The starting design is a 64-residue minibinder whose three helices lie against a transglycosylase from Bacilli. All structures and binding effects described here are computed, and none is measured.

Target: MGTEHQTCMCDECGTMLLVKGCSKVRKHDDGIREHYIKCPRCRTEYTSYYTNADIRRMQQKVKKLFALRATMKKETAFDLYTKKLKEAQKKLEAAMLQLKEEMSTPHPKISEG

Starting design: EEEEESEASEKEAIRAYRRFIDEVNEARDREEVKKIFDEALQESGGNVRAIAMMIGFYETIMDD

Binder helix 1 meets the target's helical Lys86, Gln89 and Glu93, while helix 2 touches target Gln6 and Phe66. Helix 3 runs from the target's strands, around Cys8 and Ser48, to its helical Gln59 and Val62. Each design is made from the current lead, initially the starting design, and its edits carry forward only if it takes over. Edited residues always belong to the binder.

## Design 1

Q: Y17F removes the hydroxyl from a ring resting on target Glu93, and D63L replaces an aspartate whose backbone hydrogen-bonds to target Lys63. Where does predicted binding stand?

A: Behind the current lead. Both contacts persist, so they do not explain the decline.

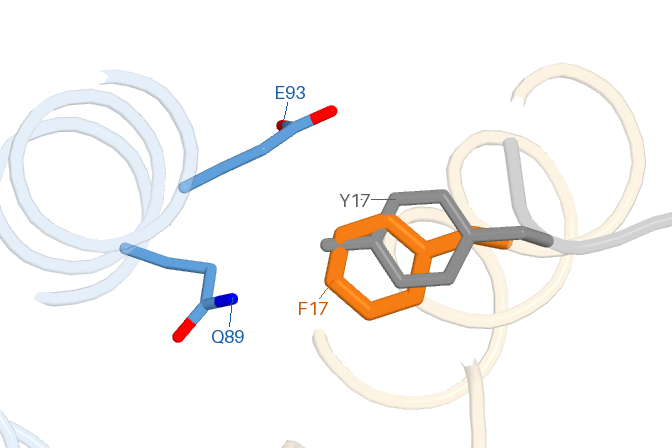
Y17F beside target Gln89 and Glu93, with the old side chain gray, the new one orange and target residues blue. In every panel, a dashed line is a polar contact in that particular model; some don't hold up in repeat predictions, and the text doesn't count them.

## Design 2

Q: E26Q neutralizes a helix 1 glutamate salt-bridged to target Lys86. Is the predicted effect on affinity positive, negative or null?

A: Null, most likely. Gln26 only grazes target Arg69 and Phe78. The bridge may be dispensable, or offset by new contacts along binder helix 3.

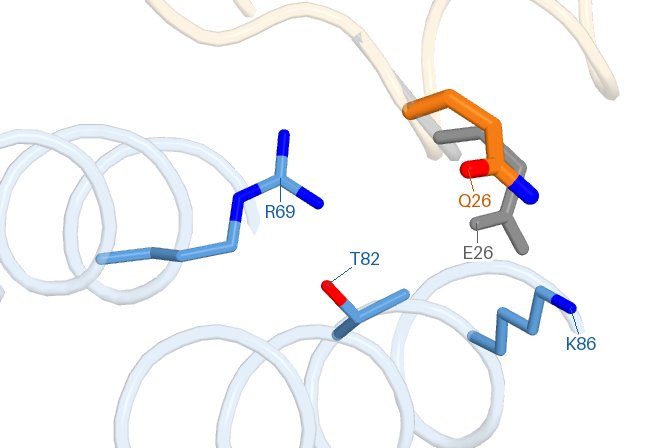
E26Q with target Arg69, Thr82 and Lys86.

## Design 3

Q: R30V replaces a helix 2 arginine brushing target Phe66, and I55N a helix 3 isoleucine against target Val19. Is modelled complex formation favoured or disfavoured?

A: Disfavoured. Val30 makes no lasting contact, while Asn55 stays on target Val19. A polar amide may suit that greasy neighbour poorly, but neither edit is isolated.

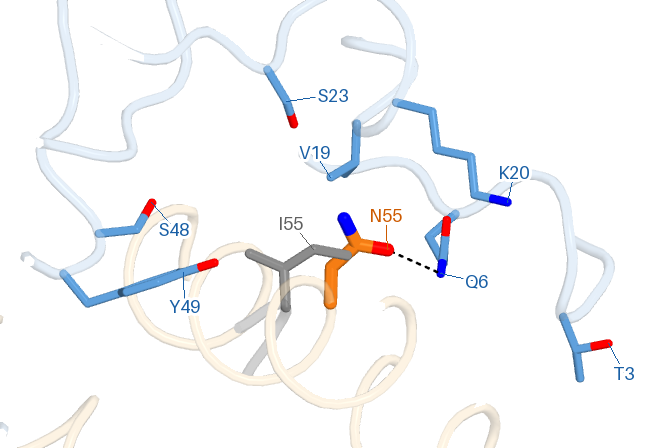
I55N among target residues including Val19, Ser48 and Tyr49.

## Design 4

Q: In helix 3, V48A trims a valine nestled among target Cys8, Asp11, Ile37 and Tyr46, and Y58D replaces a ring on target Gly2 and Thr3. Is this bad news for binding?

A: Yes, predicted binding is far worse. No reliable pose emerges, so the new contacts are unknown. Lost nonpolar packing at either site could be responsible.

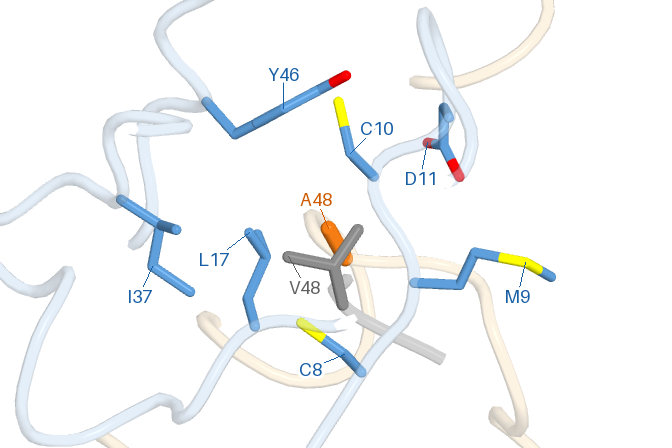
V48A with target Cys8, Asp11, Ile37 and Tyr46.

## Design 5

Q: A27E puts an acid in the loop after helix 1, where the alanine's backbone hydrogen-bonds to target Arg69. Does the design lose affinity?

A: Yes, a large loss is predicted. The backbone bond survives, but the binder shifts and its Phe37 and Asp38 leave target Gln6. Glu27 forms no salt bridge with the arginine, and the loop may need a small residue.

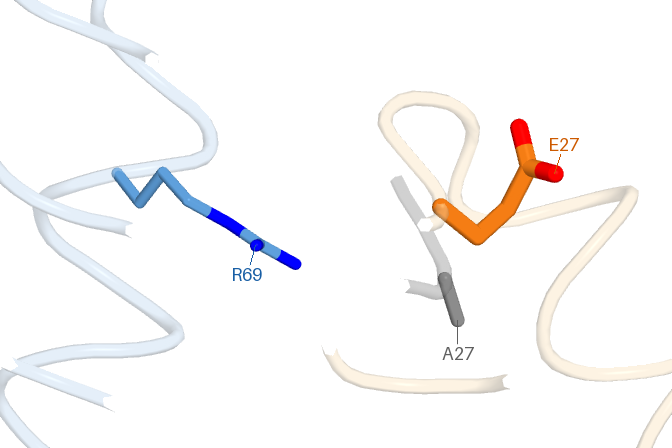
A27E beside target Arg69.

## Design 6

Q: Y17F alters the ring on target Glu93, while G56A adds a methyl where helix 3 skims target Tyr49 and Gln59. Should this help the binder engage?

A: No, it is expected to hinder engagement. Phe17 has no stable contact, and Ala56 presses on target Tyr49. The missing hydroxyl or crowding by the methyl could be to blame.

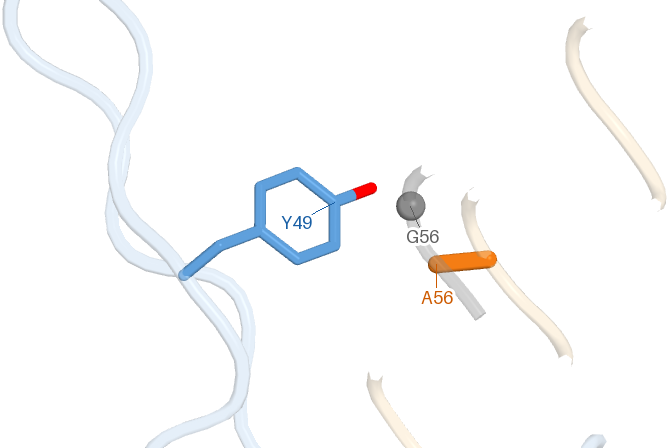
G56A beside target Tyr49.

## Design 7

Q: A27V and G46P change loop residues whose backbones hydrogen-bond to target Arg69 and Met9, respectively. Where does this design stand?

A: Far behind the current lead in predicted binding. Val27 keeps its bond, but Pro46 merely brushes target Cys8 and Met9, and binder Arg28 loses its bridge to target Glu75. Proline restricts the backbone and lacks an amide hydrogen, which may matter, as may valine's bulk.

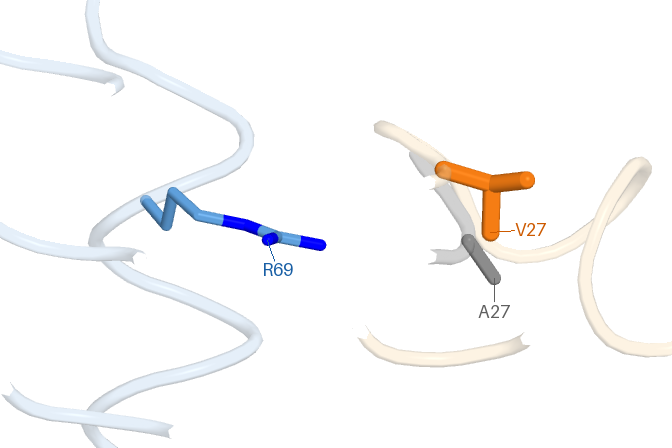
A27V beside target Arg69.

## Design 8

Q: E26D shortens the acid paired with target Lys86. Is that positive, negative or null for predicted affinity?

A: Most likely null. Asp26 loses the bridge and lightly touches target Arg69 and Thr82. Together with E26Q, this suggests the charge pair contributes little.

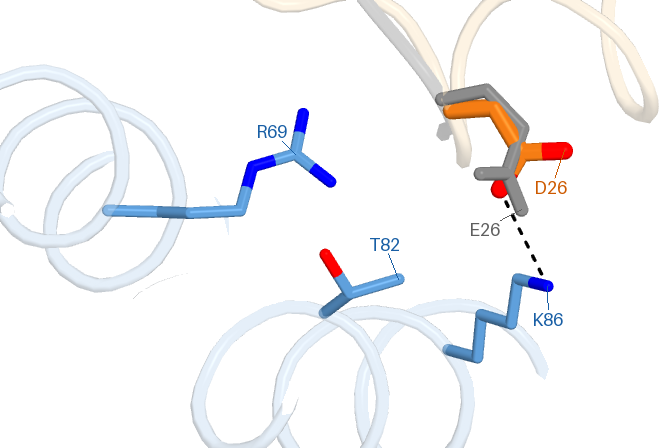
E26D with target Arg69, Thr82 and Lys86.

## Design 9

Q: V48W puts a large ring where valine sits among target Cys8, Asp11, Ile37 and Tyr46. Is complex formation favoured or disfavoured?

A: Disfavoured, by prediction. Trp48 keeps target Asp11 and Tyr46 but loses Cys8 and Ile37, and binder Gly46 loses its backbone bond to target Met9. The site seems too tight for tryptophan.

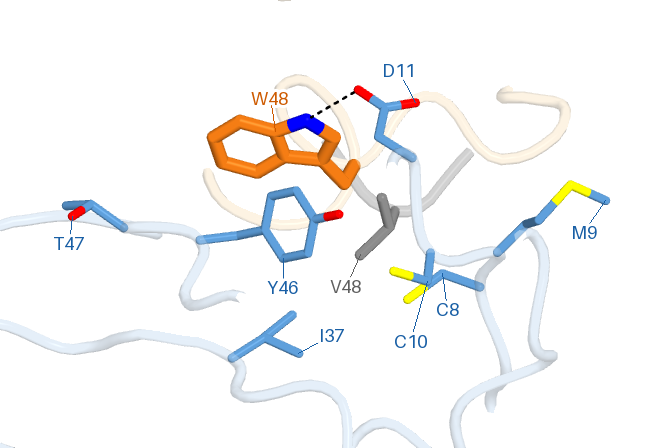
V48W with target Cys8, Met9, Asp11, Ile37 and Tyr46.

## Design 10

Q: T60S takes a methyl from a helix 3 threonine that hydrogen-bonds to target Gln59 and lies against it and target Val62. Is that bad news?

A: Yes, very bad news for predicted binding. Ser60 only grazes target Gln59 and Lys63. Threonine's methyl probably both supplies packing and holds the hydroxyl in position to bond.

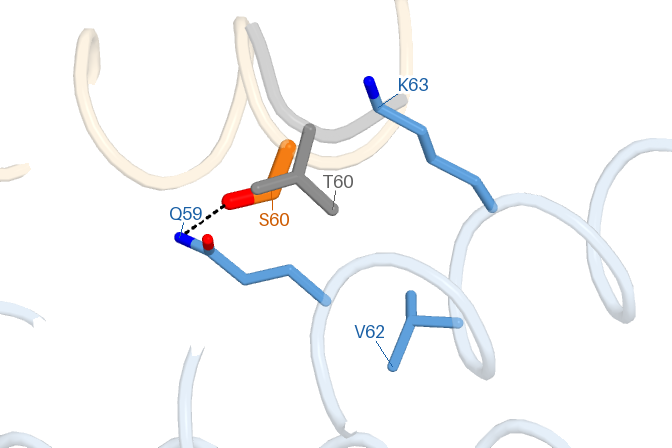
T60S with target Gln59, Val62 and Lys63.

## Design 11

Q: Y17F changes the ring on target Glu93. N25F replaces a helix 1 asparagine that touches target Lys86 and bonds through its backbone to target Arg69. Is affinity lost?

A: Yes, predicted affinity falls. Phe25 keeps the backbone bond and covers target Leu85, Lys86 and Gln89, while Phe17 scarcely reaches target Glu93. Every design with Y17F has fallen behind, which casts suspicion on it without isolating it.

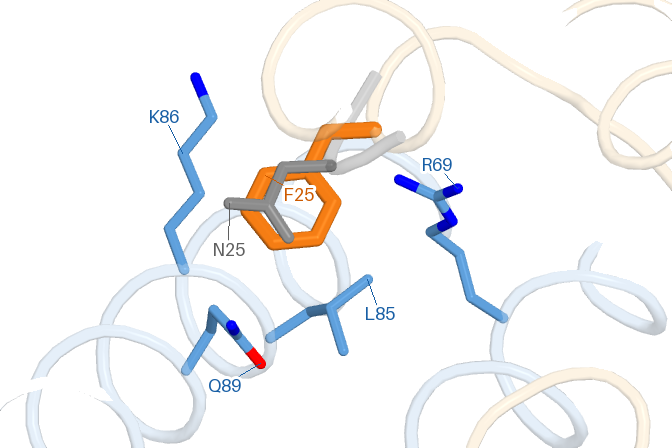
N25F with target Arg69, Leu85, Lys86 and Gln89.

## Design 12

Q: In helix 3, M53W enlarges a methionine just reaching target Ser48, and I55N replaces the isoleucine on target Val19. Should this help?

A: No, modelled engagement is about the same. Trp53 hydrogen-bonds to target Ser48 and spreads over target Tyr49, Met96, Leu97 and Lys100, while Asn55 stays on target Val19. The polar Asn55, or binder Thr60 losing its bond to target Gln59, may cancel any gain.

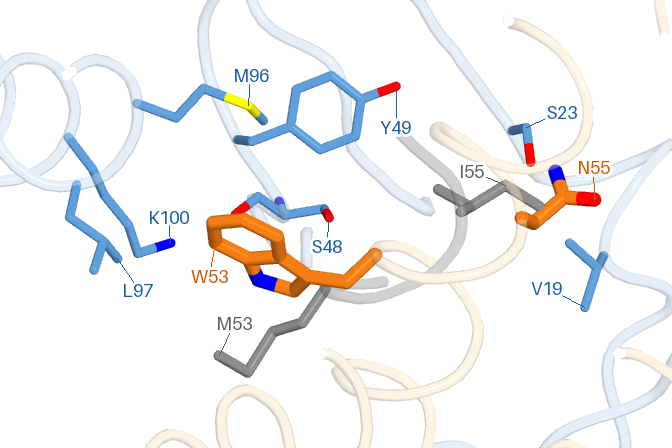
M53W and I55N with target Val19, Ser48, Tyr49, Met96, Leu97 and Lys100.

## Design 13

Q: N25F alone replaces the asparagine that contacts target Lys86 and Arg69. Where does predicted binding stand?

A: Ahead, so this becomes the current lead and N25F carries forward. Phe25 lies on target Gln89 and Lys90, whose methylene groups plausibly suit a ring, and binder Val48 gains a backbone bond to target Met9. Design 11 differs only by Y17F, so the Tyr17 hydroxyl appears to matter.

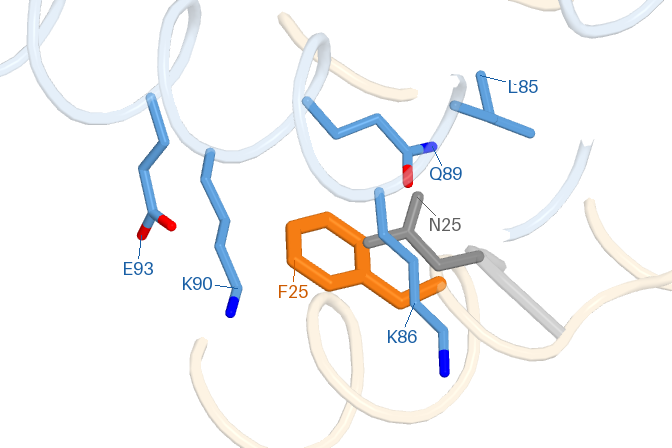
N25F among target residues including Lys86, Gln89 and Lys90.

## Design 14

Q: G56L adds a branched side chain where glycine skims target Tyr49, Gln59 and Met96. Is the predicted effect on affinity positive, negative or null?

A: Strongly negative, most likely. Leu56 meets target Tyr49, the binder moves, and its Val48 loses the bond to target Met9. Glycine probably lets helix 3 approach closely.

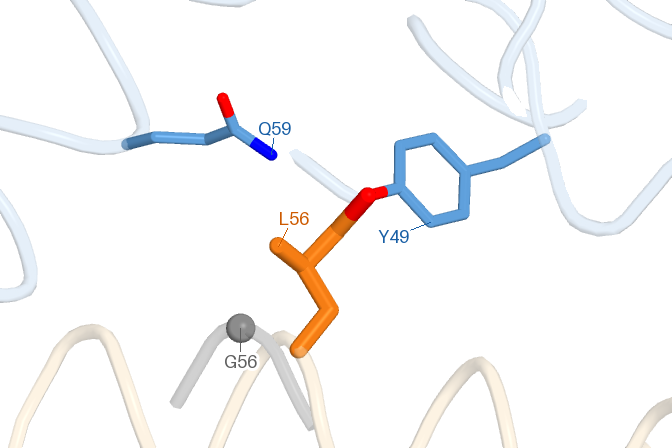
G56L with target Tyr49 and Gln59, the old binder overlaid on the new pose.

## Design 15

Q: A52I enlarges a helix 3 alanine that rests on target Ser48 and bonds to it through the backbone. Is complex formation favoured or disfavoured?

A: Heavily disfavoured in the model. Ile52 reaches target Tyr36, Ile37, Ser48 and Tyr49, but the pose changes and binder Gly46 loses its bond to target Met9. The extra bulk seems to act as a wedge.

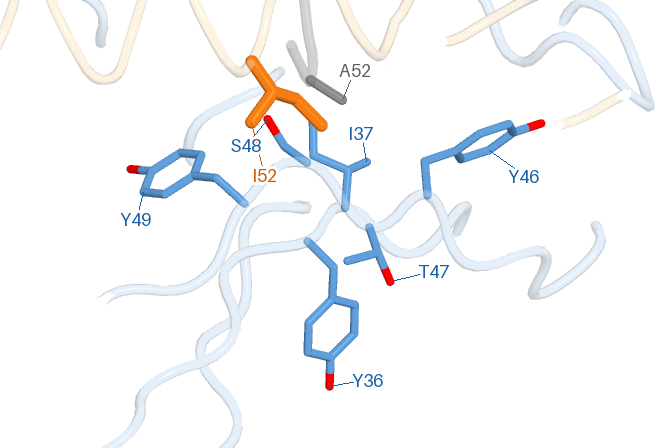
A52I with target Tyr36, Ile37, Ser48 and Tyr49.

## Design 16

Q: F25R replaces the ring on target Gln89 and Lys90, and I55V shortens an isoleucine now against target Tyr49. Does the design lose affinity?

A: Yes, predicted affinity drops sharply. Arg25 lies along target Lys86 and Lys90 and salt-bridges to target Glu93, while Val55 touches target Thr3 and Val19. Repulsion from the lysines or lost packing at either position may outweigh the bridge.

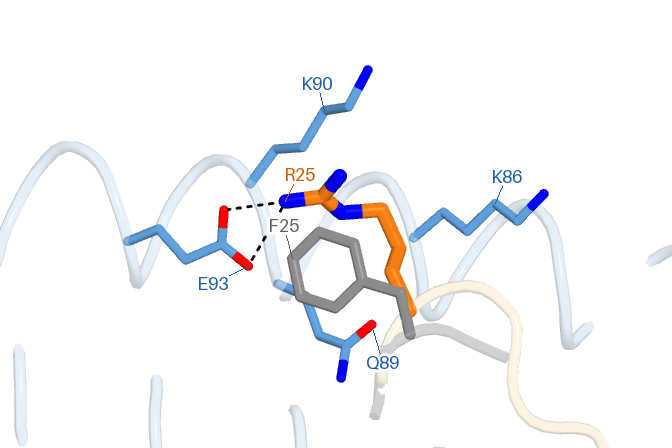
F25R with target Lys86, Gln89, Lys90 and Glu93.

## Design 17

Q: E1S changes the first residue, which has no lasting target contact, and D38Q replaces a helix 2 aspartate hydrogen-bonded to target Gln6. Is affinity lost?

A: No, predicted affinity rises, and both edits join the current lead. Ser1 stays free and Gln38 keeps the bond. Binder Arg49 gains a bridge to target Glu12, and binder Ile51 reaches target Gln6. Less negative charge might help near the target's acidic loop, but neither edit can be credited alone.

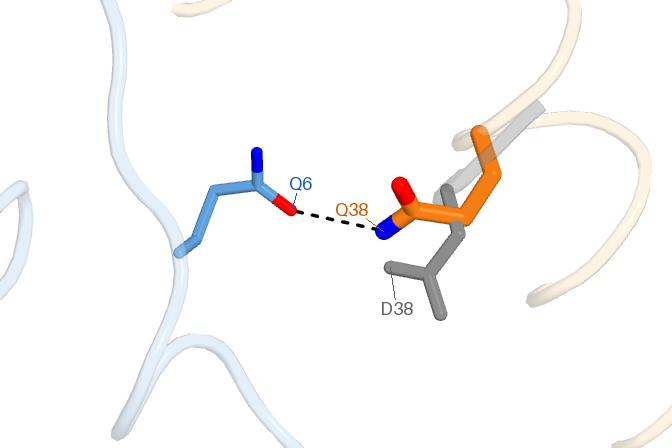
D38Q beside target Gln6.

## Design 18

Q: E2S changes a helix 1 glutamate with no stable target contact, and E59H a helix 3 glutamate hydrogen-bonded to target Thr3. Would you expect this to help?

A: No, predicted engagement seems unaffected. Ser2 stays free and His59 only brushes target Tyr49. The lost bond appears dispensable, and removing acids is evidently no general recipe.

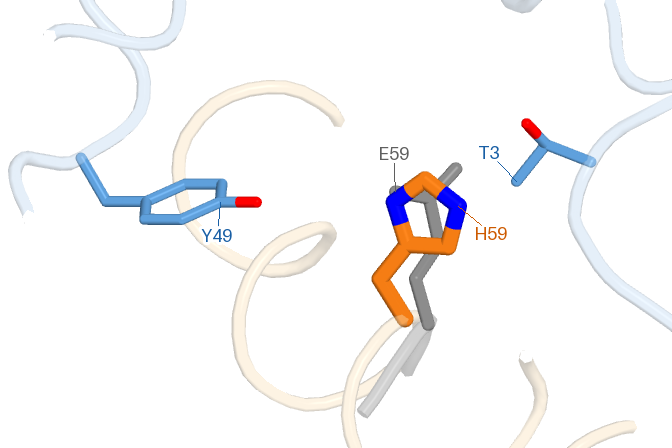
E59H with target Thr3 and Tyr49.

## Design 19

Q: E26K reverses the charge paired with target Lys86, and G56P replaces the glycine skimming target Tyr49 and Gln59. Where does predicted binding stand?

A: Far behind the current lead. Lys26 has no lasting contact, and Pro56 presses on target Tyr49 and Met96. Proline may crowd the interface and distort helix 3, though charge repulsion could contribute.

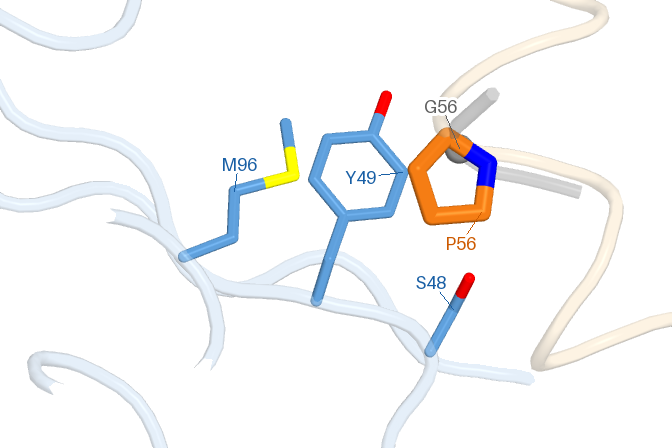
G56P with target Ser48, Tyr49 and Met96.

## What this target wants

The best overall is design 17, which carries E1S, N25F and D38Q and is predicted to bind far better than the start, with a confidently modelled interface.

Final design: SEEEESEASEKEAIRAYRRFIDEVFEARDREEVKKIFQEALQESGGNVRAIAMMIGFYETIMDD

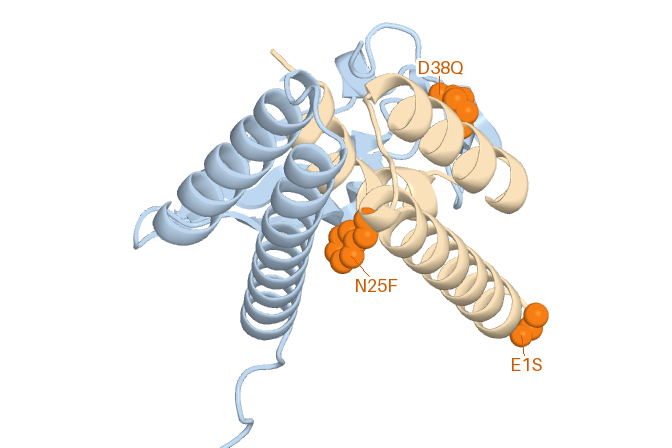
The final complex, with the target pale blue, the binder pale orange and side chains that differ from the start as orange spheres.

The predictions favour a closely fitting binder helix 3. They prefer a medium nonpolar Val48 against the target's strands, small Ala52 and Gly56 by target Ser48 and Tyr49, and Thr60 offering both hydroxyl and methyl by target Gln59 and Val62.

On binder helix 1, they favour aromatic Phe25 over target Gln89 and Lys90, with Tyr17 keeping its hydroxyl for target Glu93. The small loop residues Ala27 and Gly46, bonded through their backbones to target Arg69 and Met9, seem worth preserving. Neutral Gln38 at target Gln6 is favoured together with binder Ser1, while binder position 26 tolerates glutamine or aspartate.

The predictions argue against bulk at binder positions 27, 52 and 56, tryptophan at 48, serine at 60 and, less certainly, proline at 46 or 56. Added contacts appear to be worth little when they push the binder out of its seat.